# Nanobody mutations against an Arabidopsis Gnk2-homologous domain

The target is the Gnk2-homologous domain of putative cysteine-rich repeat secretory protein 19 from Arabidopsis thaliana.

Target sequence: PSAKNLIGNSISLEERLHLLNNLTKIAVTKIDKNIEGIKKPVLYAAGEKRLGTKSLYGMVQCSADLSVQGCNECMLYYIVHFQECWESKQGVRVLSRSCNFRYELYPF

Starting nanobody, numbered sequentially along the chain: QVQLVESGGGVVQPGRSLRLSCAASGFISGILSMGWYRQAPGKQRELVARIIIKDNRTNYADSVKGRFTISRDNSKNTMYLQMNSLKPEDTAVYYCAALRLTTDGLLTWHWGQGTQVTVSS

Modelled complex:
Amino acid sequence: PSAKNLIGNSISLEERLHLLNNLTKIAVTKIDKNIEGIKKPVLYAAGEKRLGTKSLYGMVQCSADLSVQGCNECMLYYIVHFQECWESKQGVRVLSRSCNFRYELYPF
Amino acid sequence: QVQLVESGGGVVQPGRSLRLSCAASGFISGILSMGWYRQAPGKQRELVARIIIKDNRTNYADSVKGRFTISRDNSKNTMYLQMNSLKPEDTAVYYCAALRLTTDGLLTWHWGQGTQVTVSS
């Protein structure tokens, strides 16, 4: 189905949101052993989304002491309440005590 | 599935007012913010106004502050954009947009079809 372009930007709002959705899901579903040998969600993901001649690079990280629900809620809060920050920029870093996310048009 | 339907666009003289409406229907639970975006020919789509559903906090583009007001009628699932003191530079297609959390936990954008606003003498 055709995605409605937001116009002229090399990376659309929908593409940025899709990357953040995907990385958040990986962060809360990927299981690995922690330093104590206990299997837990890693609460971290980084990745690249190829978009024609450009790539969008992203990362999501939640505090290790958050639950899956807590990480999801933290990401949701900052994505929604800081829309004006990340919507206006092709690269952004949103930081808080409990979670953070970043995307750029270059590897980081 | 969310449907957003804009109305209220038209042709008006500079200095006049228009009120746009955006009716939301379908699977509207989970909408977290709504807003108006506009796109003039040959230009990038830009945010005009946004409202965060949970607390009714609003954001406006600098070019429309003091002239445009976003509001909601929760009983009708309708968002409005009151556009006063219209200028030729406001000529654009205006799109209603919603950011929604699906039952699968994904944030998604939903867009209306757009309504034309033309300000000319």

All structures and mutation outcomes here are computed predictions, not measurements.

## Design 1: Ser33Thr, Ile52Asn, Trp109Met

In the binder, Ser33 (CDR1) hydrogen-bonds to target Gln83, Ile52 (CDR2) rests on target Val80, and Trp109 (CDR3) covers target Leu13, Glu14, Leu17 and Glu87. With these mutations, the nanobody is predicted to bind more tightly, and it becomes the working design.

Thr33 keeps the hydrogen bond, Asn52 only grazes Val80, and Met109 retains Leu13 and Glu14. Binder Arg50 gains a hydrogen bond to Gln83, which may help, but no single mutation can be credited.

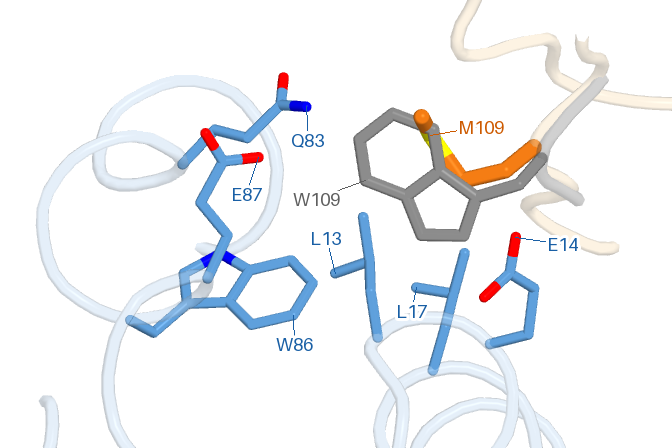
Trp109Met, with the old side chain gray, the new one orange, and target residues including Leu13, Glu14 and Glu87 blue. Dashes in these pictures mark polar contacts in a single prediction; the text counts only contacts that most of the models share.

## Design 2: Leu32Gln, Arg100Val, Thr108Val

Leu32 in CDR1 lies against target Val80. In CDR3, Arg100 has no stable contact and Thr108 brushes target Leu17. With these mutations, engagement is expected to improve, and all three enter the working design.

The new side chains keep the same contacts, while binder Leu99 and Leu107 settle onto Val80. This hydrophobic packing may outweigh Arg50's lost bonds to target Gln83 and Glu84.

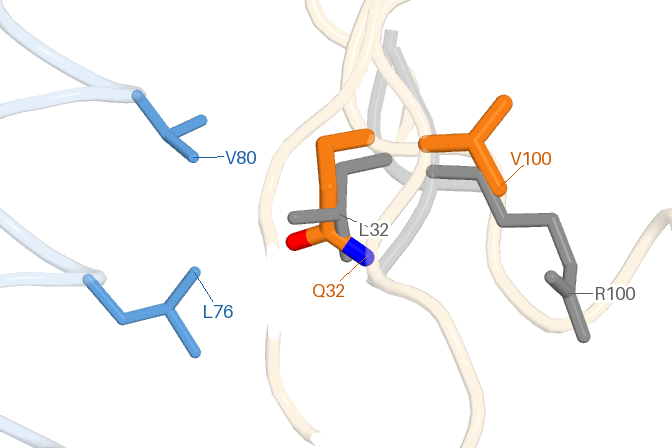
Leu32Gln and Arg100Val, with target Leu76 and Val80.

## Design 3: Ile28Thr, Thr103Ser

Neither Ile28 (CDR1) nor Thr103 (CDR3) consistently touches the target. After both mutations, the complex is predicted to form about as readily, so the working design stands. The replacements also stay clear of the target, which probably explains the tie.

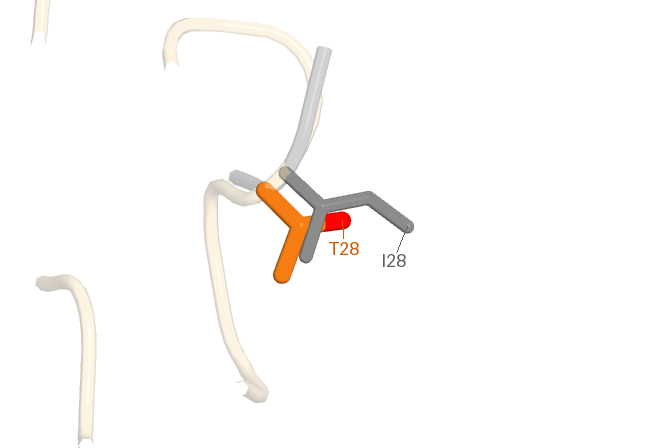
Ile28Thr, with no target residue near enough to draw.

## Design 4: Arg57Lys, Leu106Thr, Leu107His

Arg57 (CDR2) bonds to the target's His81 backbone and forms a salt bridge with its Glu84. In CDR3, Leu106 touches target Asn21, and Leu107 packs against target Leu76, Ile79 and Val80. The predicted result is much poorer binding, and the mutations are dropped.

Lys57 loses contact, Thr106 adds target Lys25, and His107 occupies leucine's patch. A polar ring among these aliphatic side chains is a plausible cost.

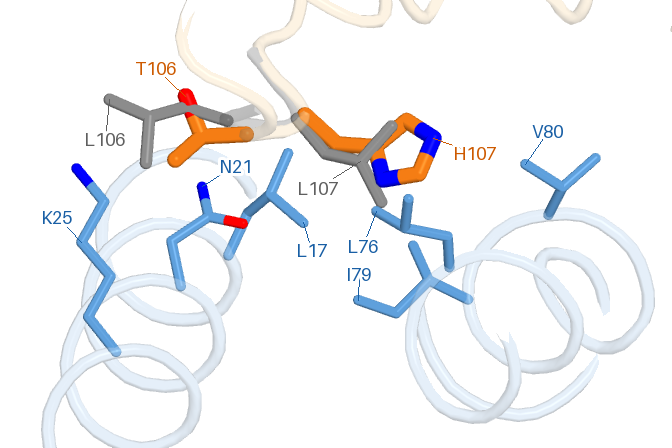
Leu107His and Leu106Thr, with target Asn21, Lys25, Leu76, Ile79 and Val80.

## Design 5: Asn52Ile, Asp55Phe, Arg57Lys

In CDR2, Asn52 skims target Val80 and His81, Asp55 skims His81, and Arg57 holds His81 and Glu84. In the modelled complex, this variant binds about as favorably as the working design, which is retained.

Ile52 and Phe55 pack against His81, while Lys57 disengages. Either Arg57's bonds matter little or the new contacts compensate.

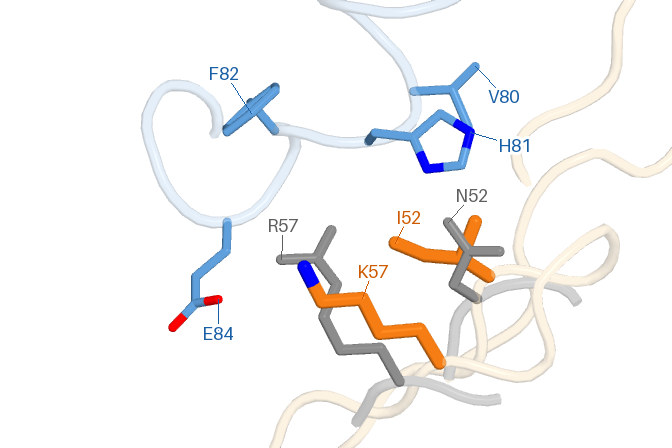
Asn52Ile and Arg57Lys, with target Val80, His81 and Glu84.

## Design 6: Arg57Leu, Met109Ile

Arg57 bonds to target His81 and Glu84, and Met109 sits on target Leu13 and Glu14. The variant is predicted to bind much like the working design and is not adopted.

Leu57 makes no lasting contact, but Ile109 adds target Leu17 and binder Arg50 pairs with Glu84. Arg57 again appears replaceable.

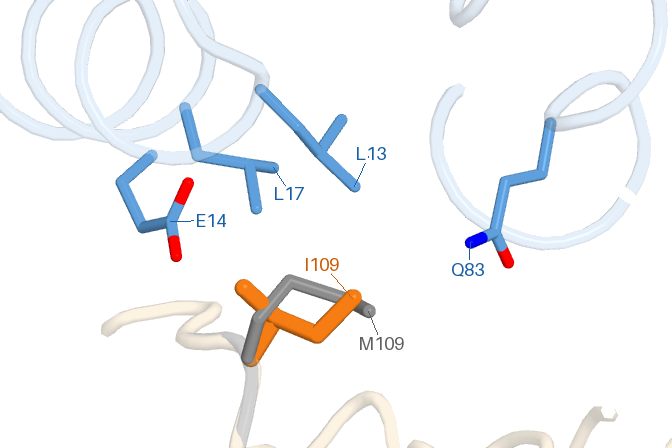
Met109Ile, with target Leu13, Glu14 and Leu17.

## Design 7: Leu106His, Leu107Trp

Leu106 touches target Asn21, while Leu107 fits against target Leu76, Ile79 and Val80. If the binder takes on these mutations, its predicted engagement is impaired, so both leucines stay.

His106 still meets Asn21. Trp107 spreads to target residues including Leu20, Thr24 and Met75 but leaves Val80, suggesting that fit matters more here than hydrophobic bulk.

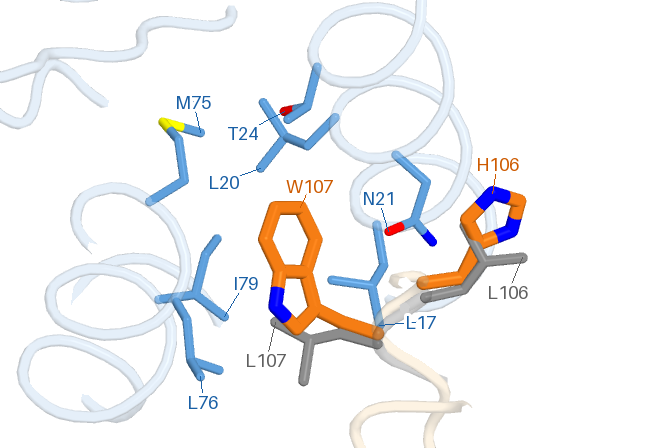
Leu107Trp and Leu106His, with target Leu20, Asn21, Thr24, Met75 and Leu76.

## Design 8: Thr33Gln, Arg50Gln

Thr33 hydrogen-bonds to target Gln83. Arg50 (CDR2) lies along Gln83 and forms a salt bridge with target Glu87. With two glutamines, the complex is expected to form far less readily, and neither is kept.

Gln33 and Gln50 bond instead to the target backbone at Val80 and Glu84, respectively. These neutral contacts probably cannot replace the link to Glu87.

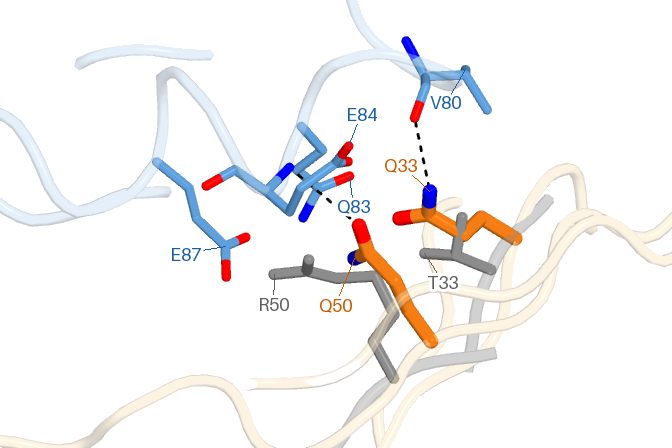
Arg50Gln and Thr33Gln, with target Val80, Gln83, Glu84 and Glu87.

## Design 9: Arg50Lys, Arg57Asn, Leu99Thr

Arg50 and Arg57 pair with target Glu87 and Glu84, respectively, and Leu99 (CDR3) contacts target Leu17 and Val80. The net prediction is far poorer binding, so the variant is set aside.

The binder shifts, Asn57 loses contact, and Thr99 keeps only Val80. Lys50 pairs with Glu84 instead of Glu87, so positive charge alone may not suffice.

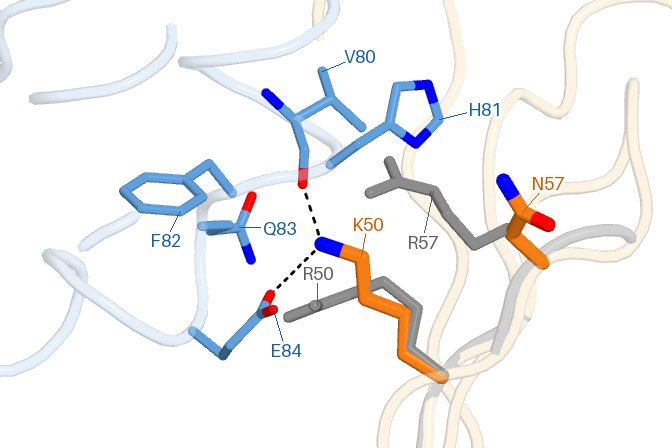
Arg50Lys and Arg57Asn near target Val80, His81 and Glu84, with the old binder laid onto the new pose.

## Design 10: Gln32Trp, Leu107Ser, Val108Leu

Gln32 touches target Val80, Leu107 covers target Leu76, Ile79 and Val80, and Val108 grazes target Leu17. As modelled, this variant binds far less favorably, leaving the working design unchanged.

Trp32 moves to Leu76 and Leu108 remains peripheral. Ser107 preserves a backbone hydrogen bond to target Asn21 but loses all of leucine's packing, the likeliest cause.

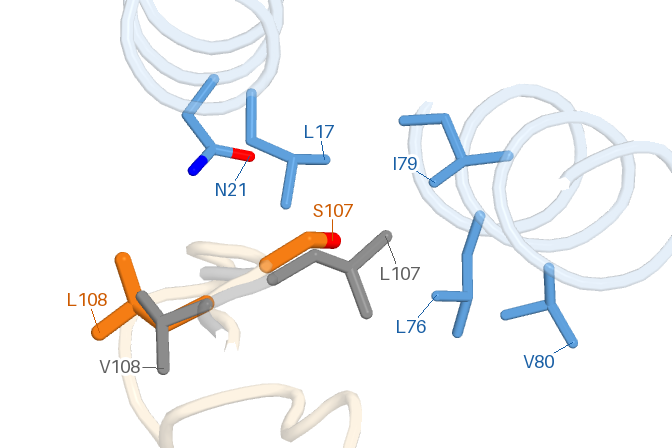
Leu107Ser and Val108Leu, with target Leu17, Asn21, Leu76, Ile79 and Val80.

## Design 11: Arg50Ser, Val108Met, Met109Trp

Arg50 engages target Gln83 and Glu87, Val108 brushes target Leu17, and Met109 meets target Leu13 and Glu14. This variant is predicted to bind much more loosely and is discarded.

The pose changes. Met108 stays marginal and Trp109 adds Gln83, but Ser50 no longer reaches the target. Losing the Glu87 salt bridge is again a probable cost.

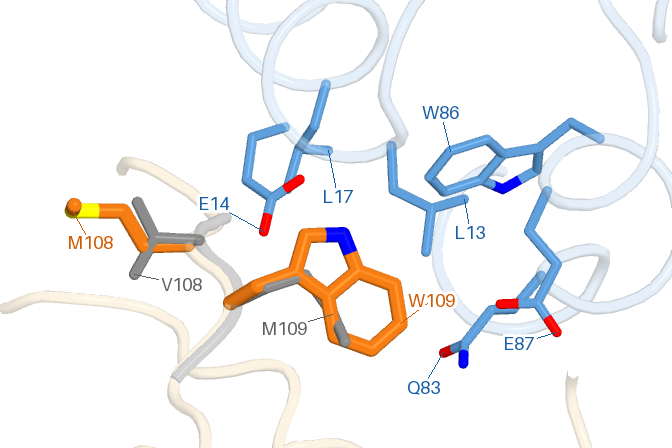
Met109Trp and Val108Met, with target Leu13, Glu14, Leu17 and Gln83.

## Design 12: Asn52Gln, Met109Leu

Asn52 lightly touches target Val80 and His81, and Met109 rests on target Leu13 and Glu14. With these mutations, engagement is expected to be slightly impaired, so neither carries forward.

The longer Gln52 hydrogen-bonds to the Val80 backbone, and Leu109 keeps methionine's partners. The contacts do not explain the small loss.

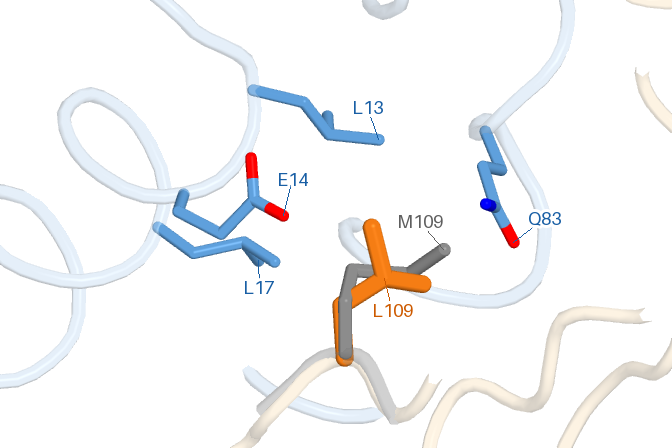
Met109Leu, with target Leu13, Glu14 and Leu17.

## Design 13: Arg50His, Leu99His, Leu106Asn

Arg50 holds target Gln83 and Glu87, Leu99 contacts target Leu17 and Val80, and Leu106 touches target Asn21. After these mutations, the complex is predicted to form far less readily, and the working design stands.

The binder repositions: His50 bonds to target His81, His99 keeps only Val80, and Asn106 bonds to target Lys25. Both position 50 and the binder's framework Tyr37 release Glu87, which likely contributes.

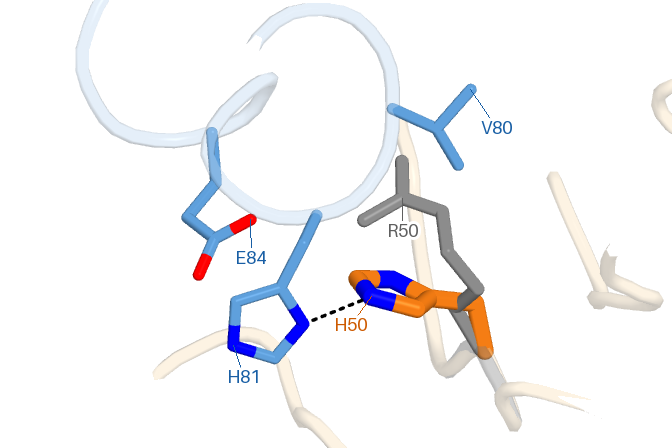
Arg50His near target Val80, His81 and Glu84, with the old binder laid onto the new pose.

## Design 14: Arg50His, Leu99Met, Leu106Ser

The same residues change: Arg50 at target Gln83 and Glu87, Leu99 at target Leu17 and Val80, and Leu106 at target Asn21. On balance, predicted binding is essentially unaffected, and the working design is retained.

Here His50 hydrogen-bonds to Glu87, Met99 packs against target Val80, Gln83 and Trp86, and Ser106 stays on Asn21. Histidine can therefore serve at position 50, perhaps when a hydrophobic residue at 99 helps keep it near Glu87.

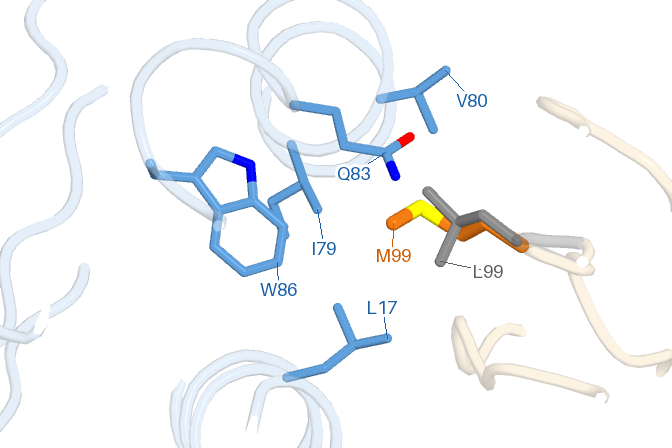
Leu99Met, with target Leu17, Val80, Gln83 and Trp86.

## Design 15: Asn52Ile, Asp55Tyr, Asn56Asp

In CDR2, Asn52 grazes target Val80 and His81, Asp55 grazes His81, and Asn56 has no stable contact. The modelled variant binds about as favorably as the working design and is not adopted.

Tyr55 packs against target Tyr77 and His81, while Ile52 and Asp56 add nothing. Losses elsewhere, including binder Leu107's contact with Val80, may offset the aromatic packing.

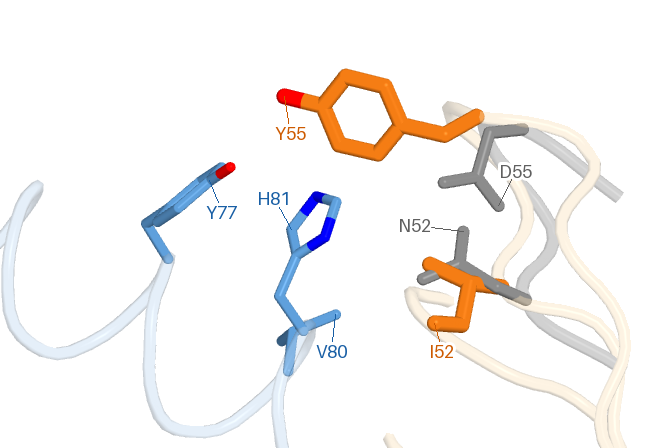
Asp55Tyr and Asn52Ile, with target Tyr77, Val80 and His81.

## Design 16: Asn59His, Met109Tyr

Asn59 (CDR2) lies against target Glu84, and Met109 against target Leu13 and Glu14. This variant is predicted to bind more tightly and becomes the working design.

His59 stays on Glu84, which regains its salt bridge with binder Arg50. Tyr109 adds packing against target Leu17, Trp86 and Glu87 and hydrogen-bonds to target Gln83 and Glu87. A ring tipped with a hydroxyl plausibly suits this partly polar site, though neither mutation is tested alone.

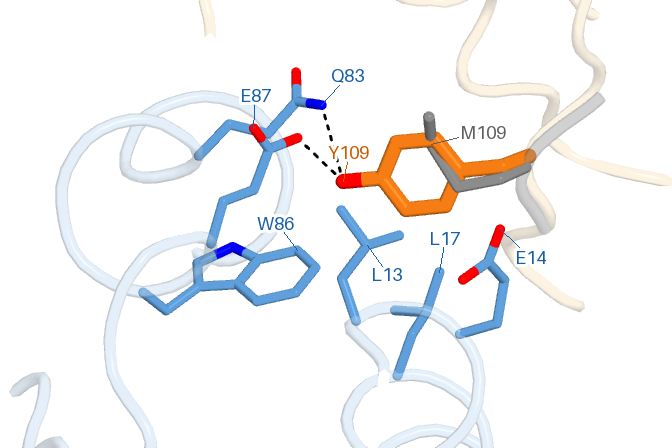
Met109Tyr, with target Leu13, Glu14, Leu17, Gln83, Trp86 and Glu87.

## Design 17: Asp55Tyr, His59Asn, Tyr109Met

Asp55 brushes target His81, His59 touches target Glu84, and Tyr109 spans the target from Leu13 to Gln83 and Glu87. With these mutations, the complex is expected to form about as readily, so the working design stays.

Met109 touches only target Leu13 and Leu17, Asn59 hydrogen-bonds to Glu84, and Tyr55 packs against His81. Tyr55 may compensate for the reversal of design 16, although it brings no net gain in design 15's combination.

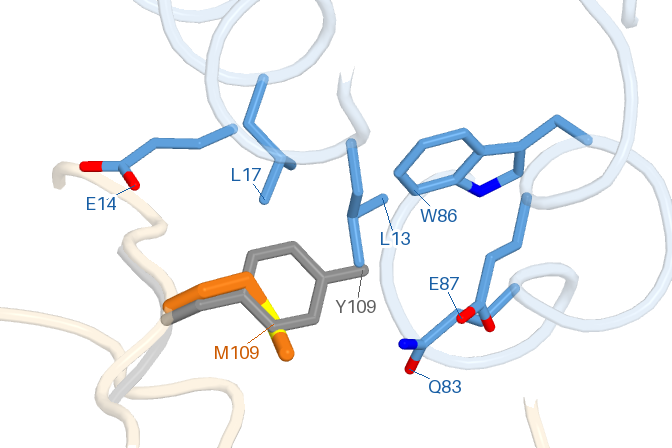
Tyr109Met, with target Leu13, Leu17, Gln83 and Glu87.

## Design 18: Arg57Thr, Leu106His, Tyr109Leu

Arg57 now only skims target His81, Leu106 touches target Asn21, and Tyr109 packs broadly while bonding to target Gln83 and Glu87. The overall prediction is poorer binding, and the mutations are dropped.

Thr57 is out of contact and His106 keeps Asn21. Leu109 reaches only target Leu13, so losing tyrosine's contacts is the likeliest cost.

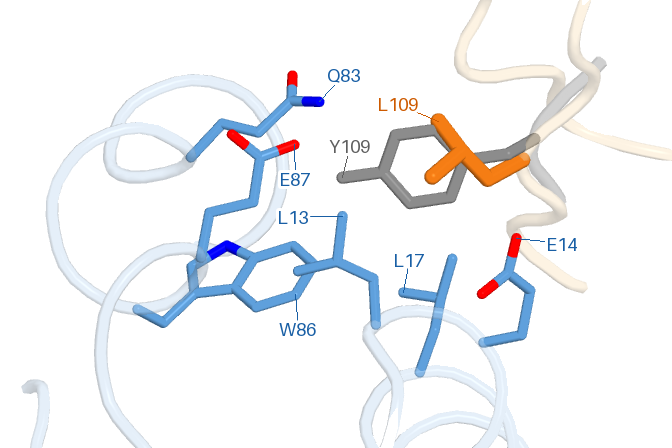
Tyr109Leu, with target Leu13, Gln83, Trp86 and Glu87.

## Design 19: Arg50Thr, Tyr109Val

Arg50 and Tyr109 both bond to target Gln83 and Glu87, and Arg50 also pairs with target Glu84. This variant is computed to bind far less favorably than the working design and is not kept.

Its placement is too uncertain to assign contacts. Two short side chains probably cannot sustain the polar network.

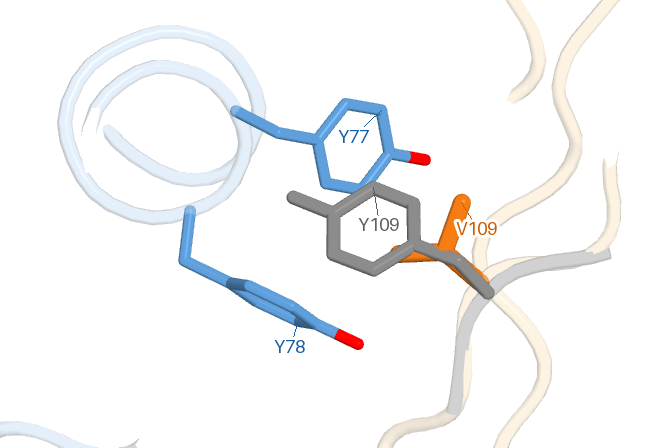
Tyr109Val near target Tyr77 and Tyr78, with the old binder laid onto the new pose.

## The final design and the target's preferences

Design 16 ranks highest, with predicted binding far better than the start. It carries Leu32Gln, Ser33Thr, Ile52Asn, Asn59His, Arg100Val, Thr108Val and Trp109Tyr.

Final sequence: QVQLVESGGGVVQPGRSLRLSCAASGFISGIQTMGWYRQAPGKQRELVARINIKDNRTHYADSVKGRFTISRDNSKNTMYLQMNSLKPEDTAVYYCAALVLTTDGLLVYHWGQGTQVTVSS

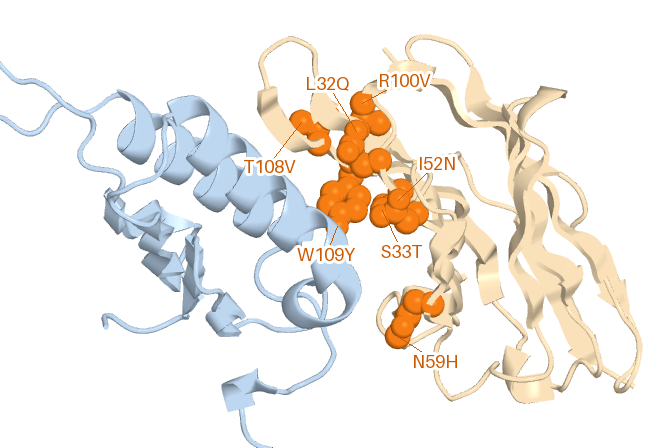
The final complex, with the target pale blue, the binder pale orange, and side chains that differ from the start as orange spheres.

The predictions favor a binder that satisfies two neighboring surfaces on the target's helices. The hydrophobic patch of target Leu17, Leu76, Ile79 and Val80 suits leucine at binder position 107, supported by Leu101 and a nonpolar residue at 99. The polar stretch of target Gln83, Glu84 and Glu87 suits hydrogen-bond donors, chiefly binder Arg50, together with Thr33 and Tyr37. Tyrosine at binder position 109 links the two surfaces, although methionine performs comparably alongside Tyr55 and Asn59.

Binder positions 28, 52, 55, 56, 57 and 103 appear more permissive. The predictions disfavor combinations that put a polar or oversized side chain at 107, a polar one at 99, or a residue at 50 that loses contact with target Glu87.